Nanobody mutants against a Persephonella PH domain-containing protein

The target is a PH domain-containing protein from Persephonella.

Target sequence: MFVQIDEGVYINSDMVTAVELSVVSSEPYGEIFRWAFYTNAGEKSVFFSKDFDSREEAENWFENIRFMINKG

Starting nanobody, numbered sequentially along the chain shown, as is the target: QVQLVESGGGVVQPGRSLRLSCAASGFTFSSNRMGWYRQAPGKQRELVASIYSSGSKTNYADSVKGRFTISRDNSKNTMYLQMNSLKPEDTAVYYCAKFKLVGYGLIRYWGQGTQVTVSS

Folding the sequences together gives this model.
């Protein structure tokens, strides 16, 4: 099923092969957190979630996504 | 579409105060880090202050620390910049900004800007 991971960005949860937390440092903003979803969907193999301010917020969001995927 | 509308600029004497507002629409304001930039004539646009989506953390350029305060009201989709003890060096167009990583690059969405002029 398609799961929304950002505004205008949907992934097919059946096609996800790996997920990892991506952290980008951007001075002077500090660290920006997001999830990378690796897929087998054609030439584009990675899709990013929305941005998060902290690891905790990113992890809480992922627990919600994981719960929704498991329900469907 | 992302829309950012700045207001509150004007012409003031040194030592006075102004409060800028940024009205946001077209995105989930409460989920987004925001900031104020400024651009003086002939200079590059520079970050003045930034604020986390919840308001829990703020950052300031050294040149404005102790004088400027960034804040947000997520119930009104509005960000503010309180500018106290204004100096002629603060003269610039001030821009509201929303930040977003796109691919591996940081992209900024800008408002149209509001002019602040500090002169005697």
């Amino acid at each position: 099923m398609f799961v929304q991971i950002d505004e205008g960005v949907y992934i097919n949860s059946d096609m996800v092969t790996a997920v990892e937390l991506s952290v980008v440092s951007s001075e002077p903003y500090g660290e920006i957190f997001r999830w990378a979803f690796y897929t087998n969907a054609g030439e584009k193999s990675v899709f990013f979630s929305k941005d998060f301010d902290s690891r905790e917020e990113a992890e809480n969001w992922f627990e919600n996504i994981r719960f929704m995927i498991n329900k469907g | 579409q992302v829309q950012l509308v700045e207001s509150g600029g004007g012409v003031v004497q040194p030592g006075r105060s102004l409060r800028l507002s940024c009205a946001a629409s077209g995105f989930t304001f409460s989920s987004n880090r925001m900031g104020w930039y400024r651009q003086a004539p002939g200079k590059q646009r520079e970050l003045v202050a930034s604020i986390y989506s919840s308001g829990s953390k703020t950052n300031y350029a050294d040149s404005v620390k102790g004088r400027f305060t960034i804040s947000r009201d997520n119930s009104k989709n509005t960000m503010y910049l309180q500018m106290n003890s204004l100096k002629p060096e603060d003269t610039a167009v001030y821009y509201c900004a929303k930040f977003k990583l796109v691919g591996y690059g940081l992209i900024r969405y800008w408002g149209q800007g509001t002019q602040v002029t500090v002169s005697s």

All structures and binding effects here are computed predictions, with nothing measured experimentally.

The first mutant has proline in place of Leu106 and glutamate in place of Arg108, in the binder's CDR3. Both original residues rest against target Tyr29, and the arginine also hydrogen-bonds to it. The pair is predicted to weaken binding, so the starting nanobody remains the reference, meaning the best design so far. No reliable pose emerges. Proline may distort the loop, but the two effects cannot be separated here.

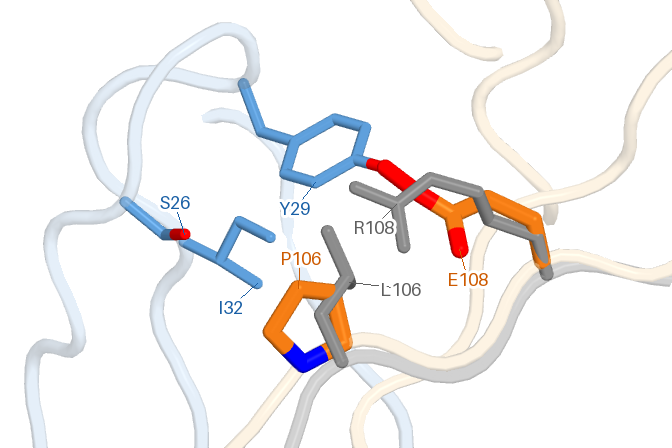
Proline at 106 and glutamate at 108, with old side chains gray, new ones orange, and target Ser26, Tyr29 and Ile32 blue. Here and below, any dashes link polar atoms that lie close in one sampled model; a bond that most other predictions lack is treated as absent in the text.

Next comes aspartate in place of Ser31, a CDR1 residue that only grazes target Lys50 and Asp51. Predicted binding is improved, and this mutant becomes the reference. Asp31 lies against Lys50 and forms a salt bridge with it, which probably explains the gain. Elsewhere, binder Ser54 adds a backbone hydrogen bond to target Asp53, while binder Tyr37 loses its packing against target Tyr29.

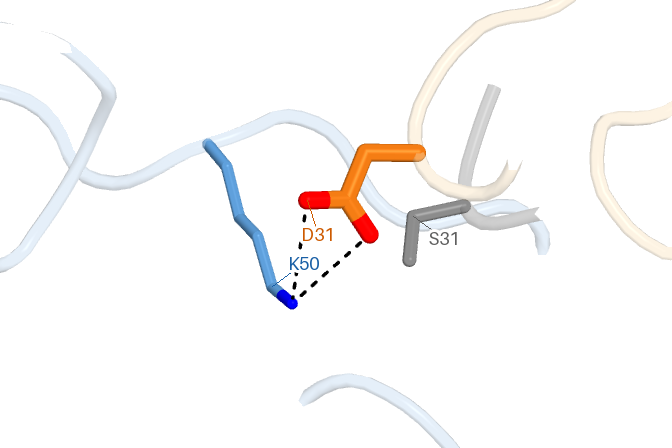
Aspartate in place of Ser31, shown with target Lys50.

Now take alanine in place of Ser53 in CDR2, with threonine in place of Gly105 in CDR3. The serine makes backbone and side-chain hydrogen bonds to target Asp53; the glycine has no consistent partner. With these mutations, the modelled binder appears to bind more tightly, and both are carried forward. Ala53 keeps only the backbone bond, Thr105 makes no lasting contact, and a salt bridge from binder Lys100 to target Asp51 drops out. The contacts do not explain the gain, and neither mutation can take the credit alone.

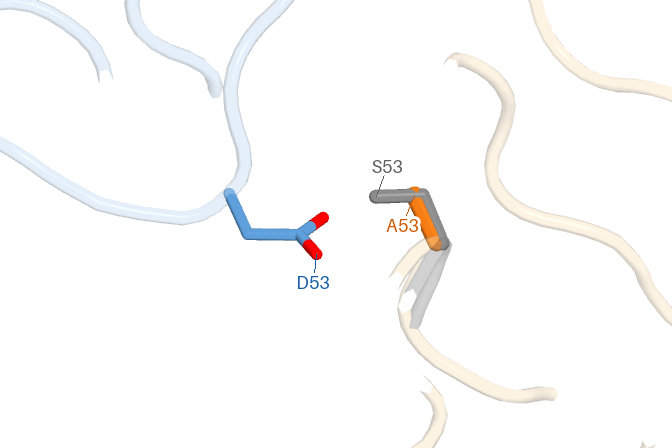
Alanine in place of binder Ser53, shown with target Asp53.

Tyrosine in place of Phe99 adds a hydroxyl to a CDR3 ring that leans on target Tyr29. Think of it as a predicted downgrade to binding, and it is not kept. Tyr99 touches the same residue, so the contacts give no clear reason; perhaps the hydroxyl is costly to bury there.

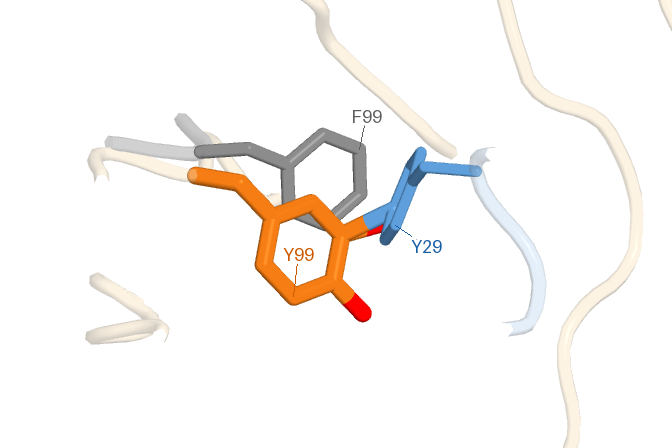
Tyrosine in place of Phe99, shown with target Tyr29.

Glutamate in place of Arg108, now on its own, reverses the charge of a residue that packs against and hydrogen-bonds to target Tyr29. In the model, this seems to leave complex formation about unaffected, and the reference keeps arginine. Glu108 retains a hydrogen bond but not the packing, while binder Lys100 regains its bridge to target Asp51. This tolerance casts suspicion on the proline in the first mutant, although the background has since changed.

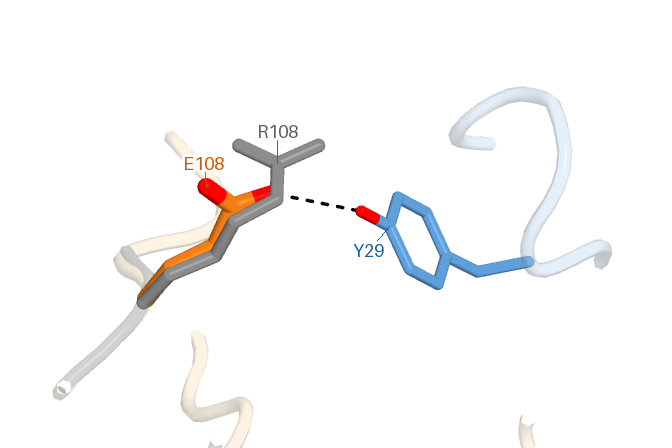
Glutamate in place of Arg108, shown with target Tyr29.

Asparagine in place of Arg33 changes a CDR1 residue that forms a salt bridge with target Asp53 and hydrogen-bonds to the target backbone at Tyr29, Glu31 and Asp53. By the model's reckoning, this is a far weaker binder than the reference. It cannot be placed on the target with confidence. A short, neutral amide presumably can neither span those backbone groups nor replace the charge pair.

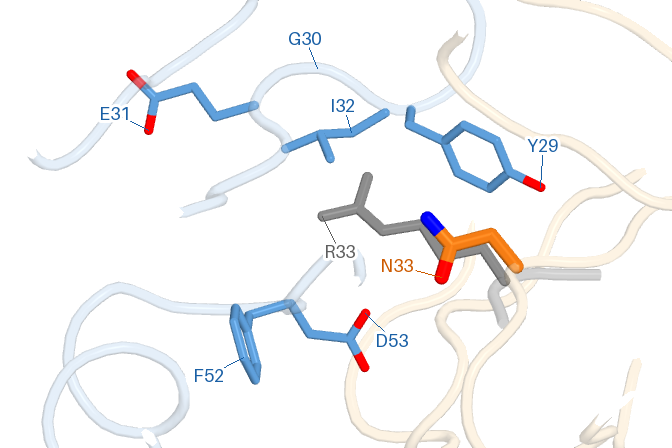
Asparagine in place of Arg33, with target Tyr29, Glu31, Ile32 and Asp53.

Glutamine in place of Lys100 removes the CDR3 charge that pairs with target Asp6. The prediction is that it weakens binding. Gln100 finds no stable partner, and neighbouring Leu101 loses its backbone hydrogen bond to target Asp51, suggesting that the lysine helps hold this stretch of loop in position.

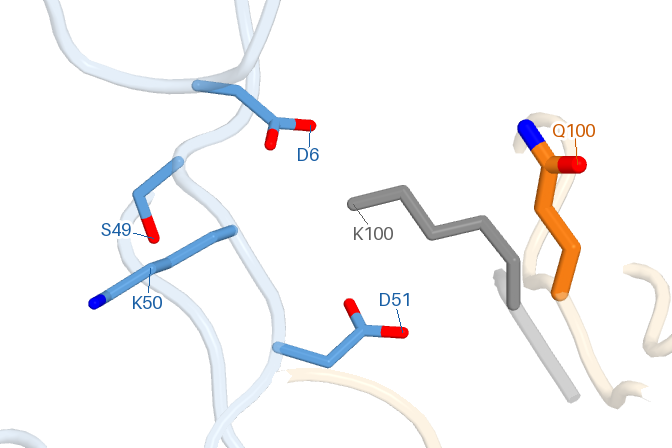
Glutamine in place of Lys100, with target Asp6, Ser49, Lys50 and Asp51.

Another mutant combines aspartate in place of Tyr52 with tyrosine in place of Asn59, both in CDR2. Tyr52 lies against target Asp53, whereas Asn59 just brushes target Pro28. Computed binding is severely impaired. Tyr59 remains peripheral, but Asp52 sets a negative charge against that of Asp53. Binder Arg33 loses its bond to the backbone of target Glu31, and binder Ser54 its bond to Asp53. Repulsion is a plausible contributor, though neither mutation is tested alone.

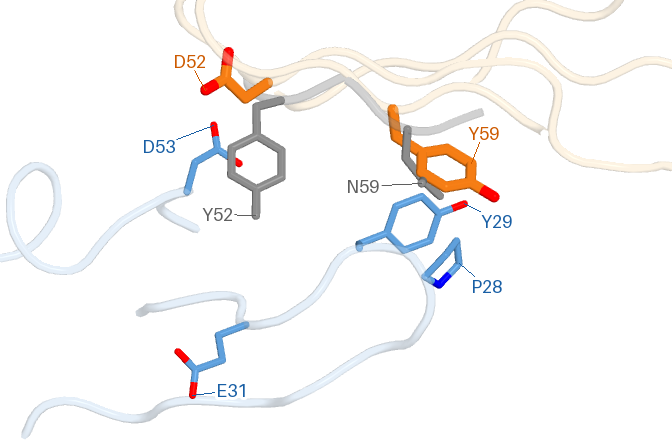
Aspartate at binder 52 and tyrosine at 59, with target Pro28, Tyr29, Glu31 and Asp53.

Aspartate in place of Arg33, together with tyrosine in place of Phe99, alters both the polar network around target Asp53 and a ring touching target Tyr29. The modelled binder appears to bind much less tightly. There is no trustworthy pose to inspect. Tyr99 alone is less damaging, so the aspartate likely adds to the harm by bringing a short acid toward an acidic patch.

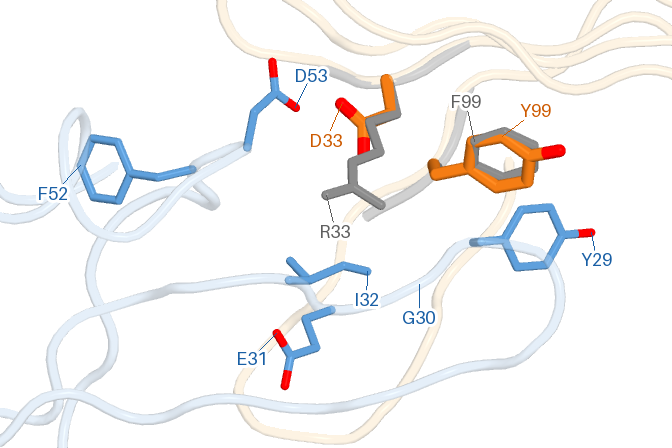
Aspartate at 33 and tyrosine at 99, laid onto the reference pose, with target Tyr29, Glu31 and Asp53.

Arginine in place of Tyr52 puts a positive side chain where the binder's ring meets target Asp53. This counts as a large downgrade in predicted binding. Arg52 still touches Asp53 but forms no salt bridge. Binder Ser54 loses its backbone bond to that residue, and binder Leu101 and Arg108 stop packing against target Asp51 and Tyr29, respectively. With both charges faring badly at 52, the ring's shape may be what matters.

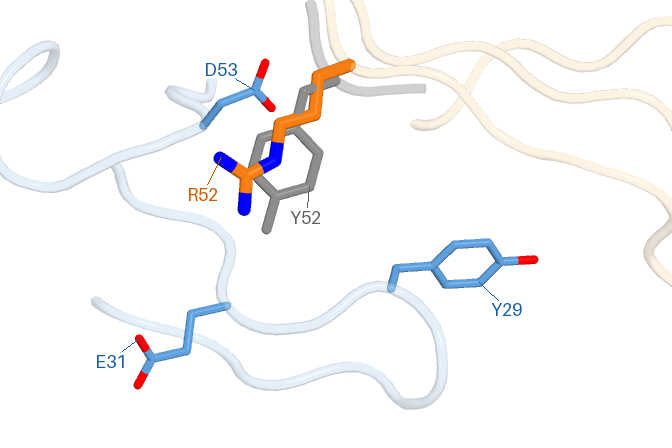
Arginine in place of Tyr52, with target Tyr29, Glu31 and Asp53.

Leucine in place of Asp31 swaps the binder's salt-bridge partner for target Lys50 for a hydrophobic side chain. Relative to the reference, it is predicted to strongly disfavor complex formation. Leu31 hardly reaches Lys50, and the backbone bond from binder Ser54 to target Asp53 disappears. Serine also lacks these contacts, which supports the idea that aspartate's charge is its useful feature.

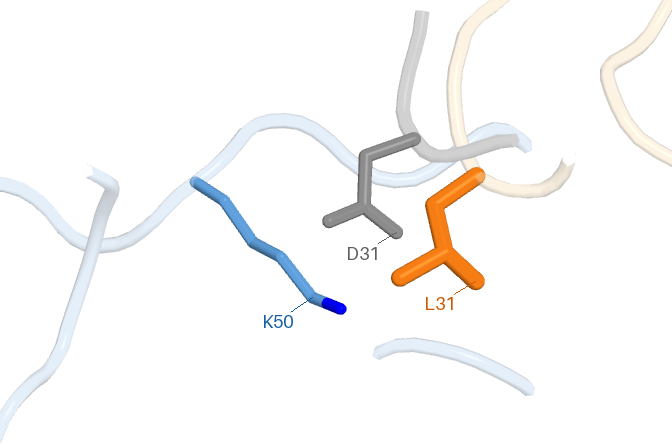
Leucine in place of Asp31, shown with target Lys50.

Histidine in place of Arg33 offers a small ring where arginine engages target Asp53 and the nearby backbone. The model rates this mutant a much weaker binder than the reference. Its position on the target is uncertain. Being shorter and mostly uncharged at neutral pH, histidine probably shares asparagine's shortcomings.

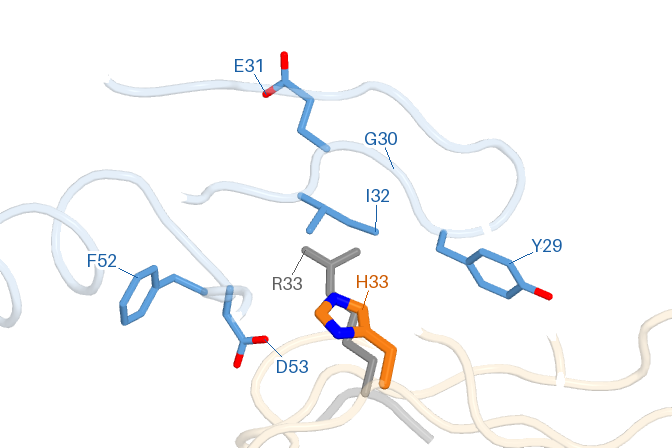
Histidine in place of Arg33, with target Tyr29, Glu31, Phe52 and Asp53.

Arginine in place of Lys100 keeps the positive charge facing target Asp6. The mutation is computed to weaken binding. Arg100 bridges to both Asp6 and Asp51 on the target, while binder Arg108 loses its packing against target Tyr29. The bulkier end group may shift CDR3; in any case, an added salt bridge does not guarantee a gain.

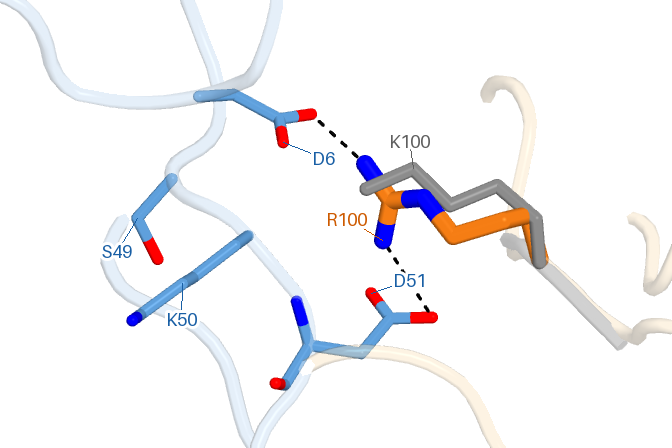
Arginine in place of Lys100, with target Asp6, Ser49, Lys50 and Asp51.

Glycine in place of Asp31 and valine in place of Tyr52 change the binder residues that meet target Lys50 and Asp53, respectively. Expected binding is greatly impaired. No dependable pose is found, but glycine cannot make the salt bridge and valine is unlikely to cover the surface that tyrosine does. Either or both could be responsible.

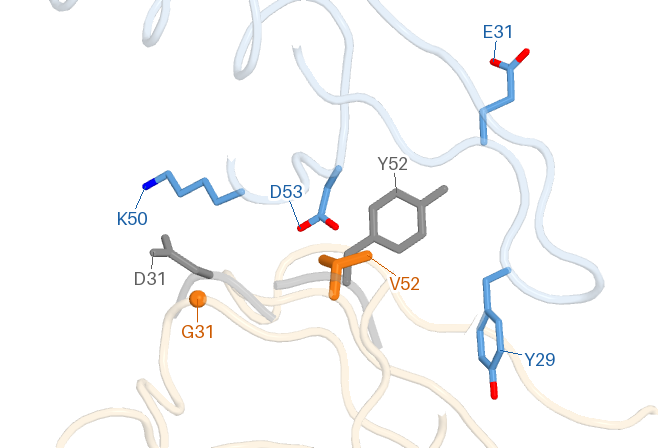
Glycine at binder 31 and valine at 52, with target Tyr29, Glu31, Lys50 and Asp53.

Isoleucine in place of Phe99 trades the aromatic ring against target Tyr29 for a branched aliphatic side chain. In the prediction, the binder appears to bind more tightly, and this becomes the reference. Ile99 still packs against Tyr29, although binder Arg108 no longer does. The contacts alone do not explain the gain, but the order of isoleucine over phenylalanine over tyrosine suggests that a compact, nonpolar group fits best.

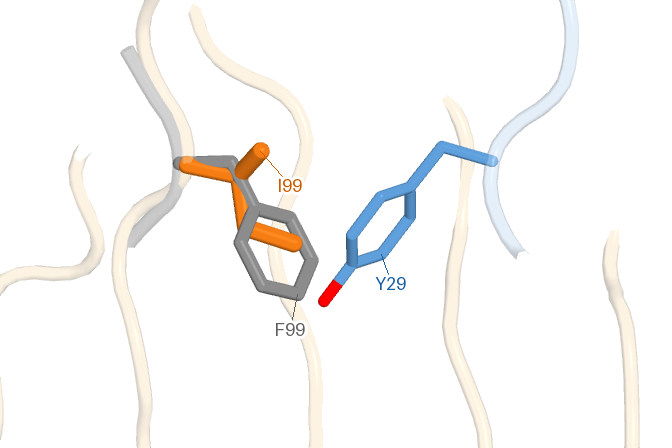
Isoleucine in place of Phe99, shown with target Tyr29.

Lysine in place of Tyr52 replaces the ring beside target Asp53 with a flexible, positive chain. Read this one as a major predicted downgrade. Lys52 touches Asp53 and hydrogen-bonds to its backbone, but binder Arg33 gives up its bonds to the target backbone, gaining packing against target Ile32 and a salt bridge with target Asp51. Tyrosine may therefore help organize its neighbours, since aspartate and arginine here also come with lost hydrogen bonds nearby.

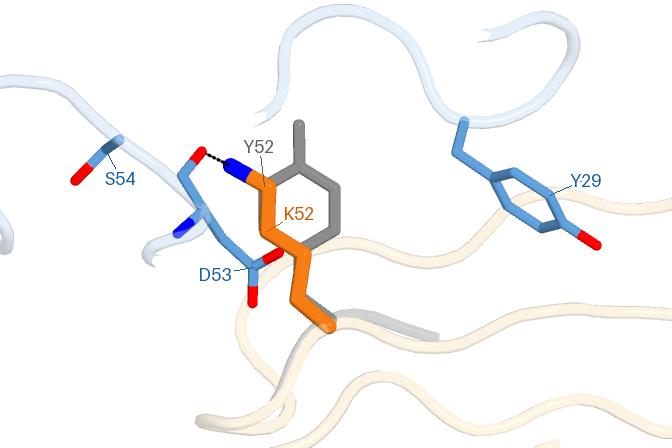
Lysine in place of Tyr52, with the target's Tyr29, Asp53 and Ser54.

Lysine in place of Phe27 comes paired with tyrosine in place of Arg33, both in CDR1. Phe27 only skims target Glu7, while Arg33 holds target Asp53 and the surrounding backbone. Against the reference, the pair seems to strongly disfavor the modelled complex. Lys27 has no persistent contact. Tyr33 packs against target Tyr29 and Ile32 and bonds to the backbone of target Glu31, and binder Ser54 gains a hydrogen bond to Asp53. These probably cannot replace arginine's charge and reach, though Lys27 may also contribute to the loss.

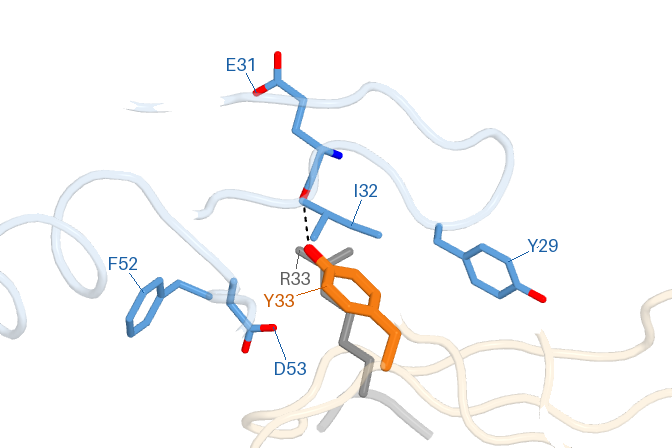
Tyrosine in place of Arg33, with target Tyr29, Glu31, Ile32 and Asp53.

The best design overall carries Asp31, Ala53, Ile99 and Thr105. It is predicted to bind far better than the start, with moderate confidence in the modelled interface.

Its sequence: QVQLVESGGGVVQPGRSLRLSCAASGFTFSDNRMGWYRQAPGKQRELVASIYASGSKTNYADSVKGRFTISRDNSKNTMYLQMNSLKPEDTAVYYCAKIKLVGYTLIRYWGQGTQVTVSS

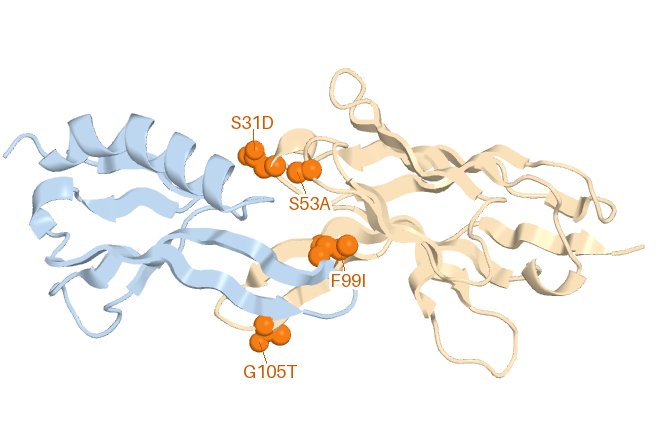
The whole final complex, with the target pale blue, the binder pale orange, and side chains that differ from the start as orange spheres.

For this target, the predictions most strongly favor a binder with arginine at 33 to engage target Asp53 and the nearby backbone, tyrosine at 52 to lie against that aspartate, and aspartate at 31 to pair with target Lys50. Binder positions 53 and 54 add backbone hydrogen bonds to Asp53, with no apparent need for a hydroxyl at 53.

In CDR3, they favor a compact hydrophobic residue at 99 against target Tyr29, and lysine over glutamine or arginine at 100 for target Asp6, while 108 tolerates glutamate. Binder Leu47 and Leu106 also flank Tyr29, Leu101 covers target Val24, Ile32 and Arg34, and Tyr104 meets target Phe48, though none of these is varied alone.

The predictions argue against replacing binder Arg33, removing the acid at 31, using tyrosine at 99 and, less certainly, putting proline at 106. They also disfavor a charged residue at binder position 52, even a positive one that looks like a natural match for target Asp53.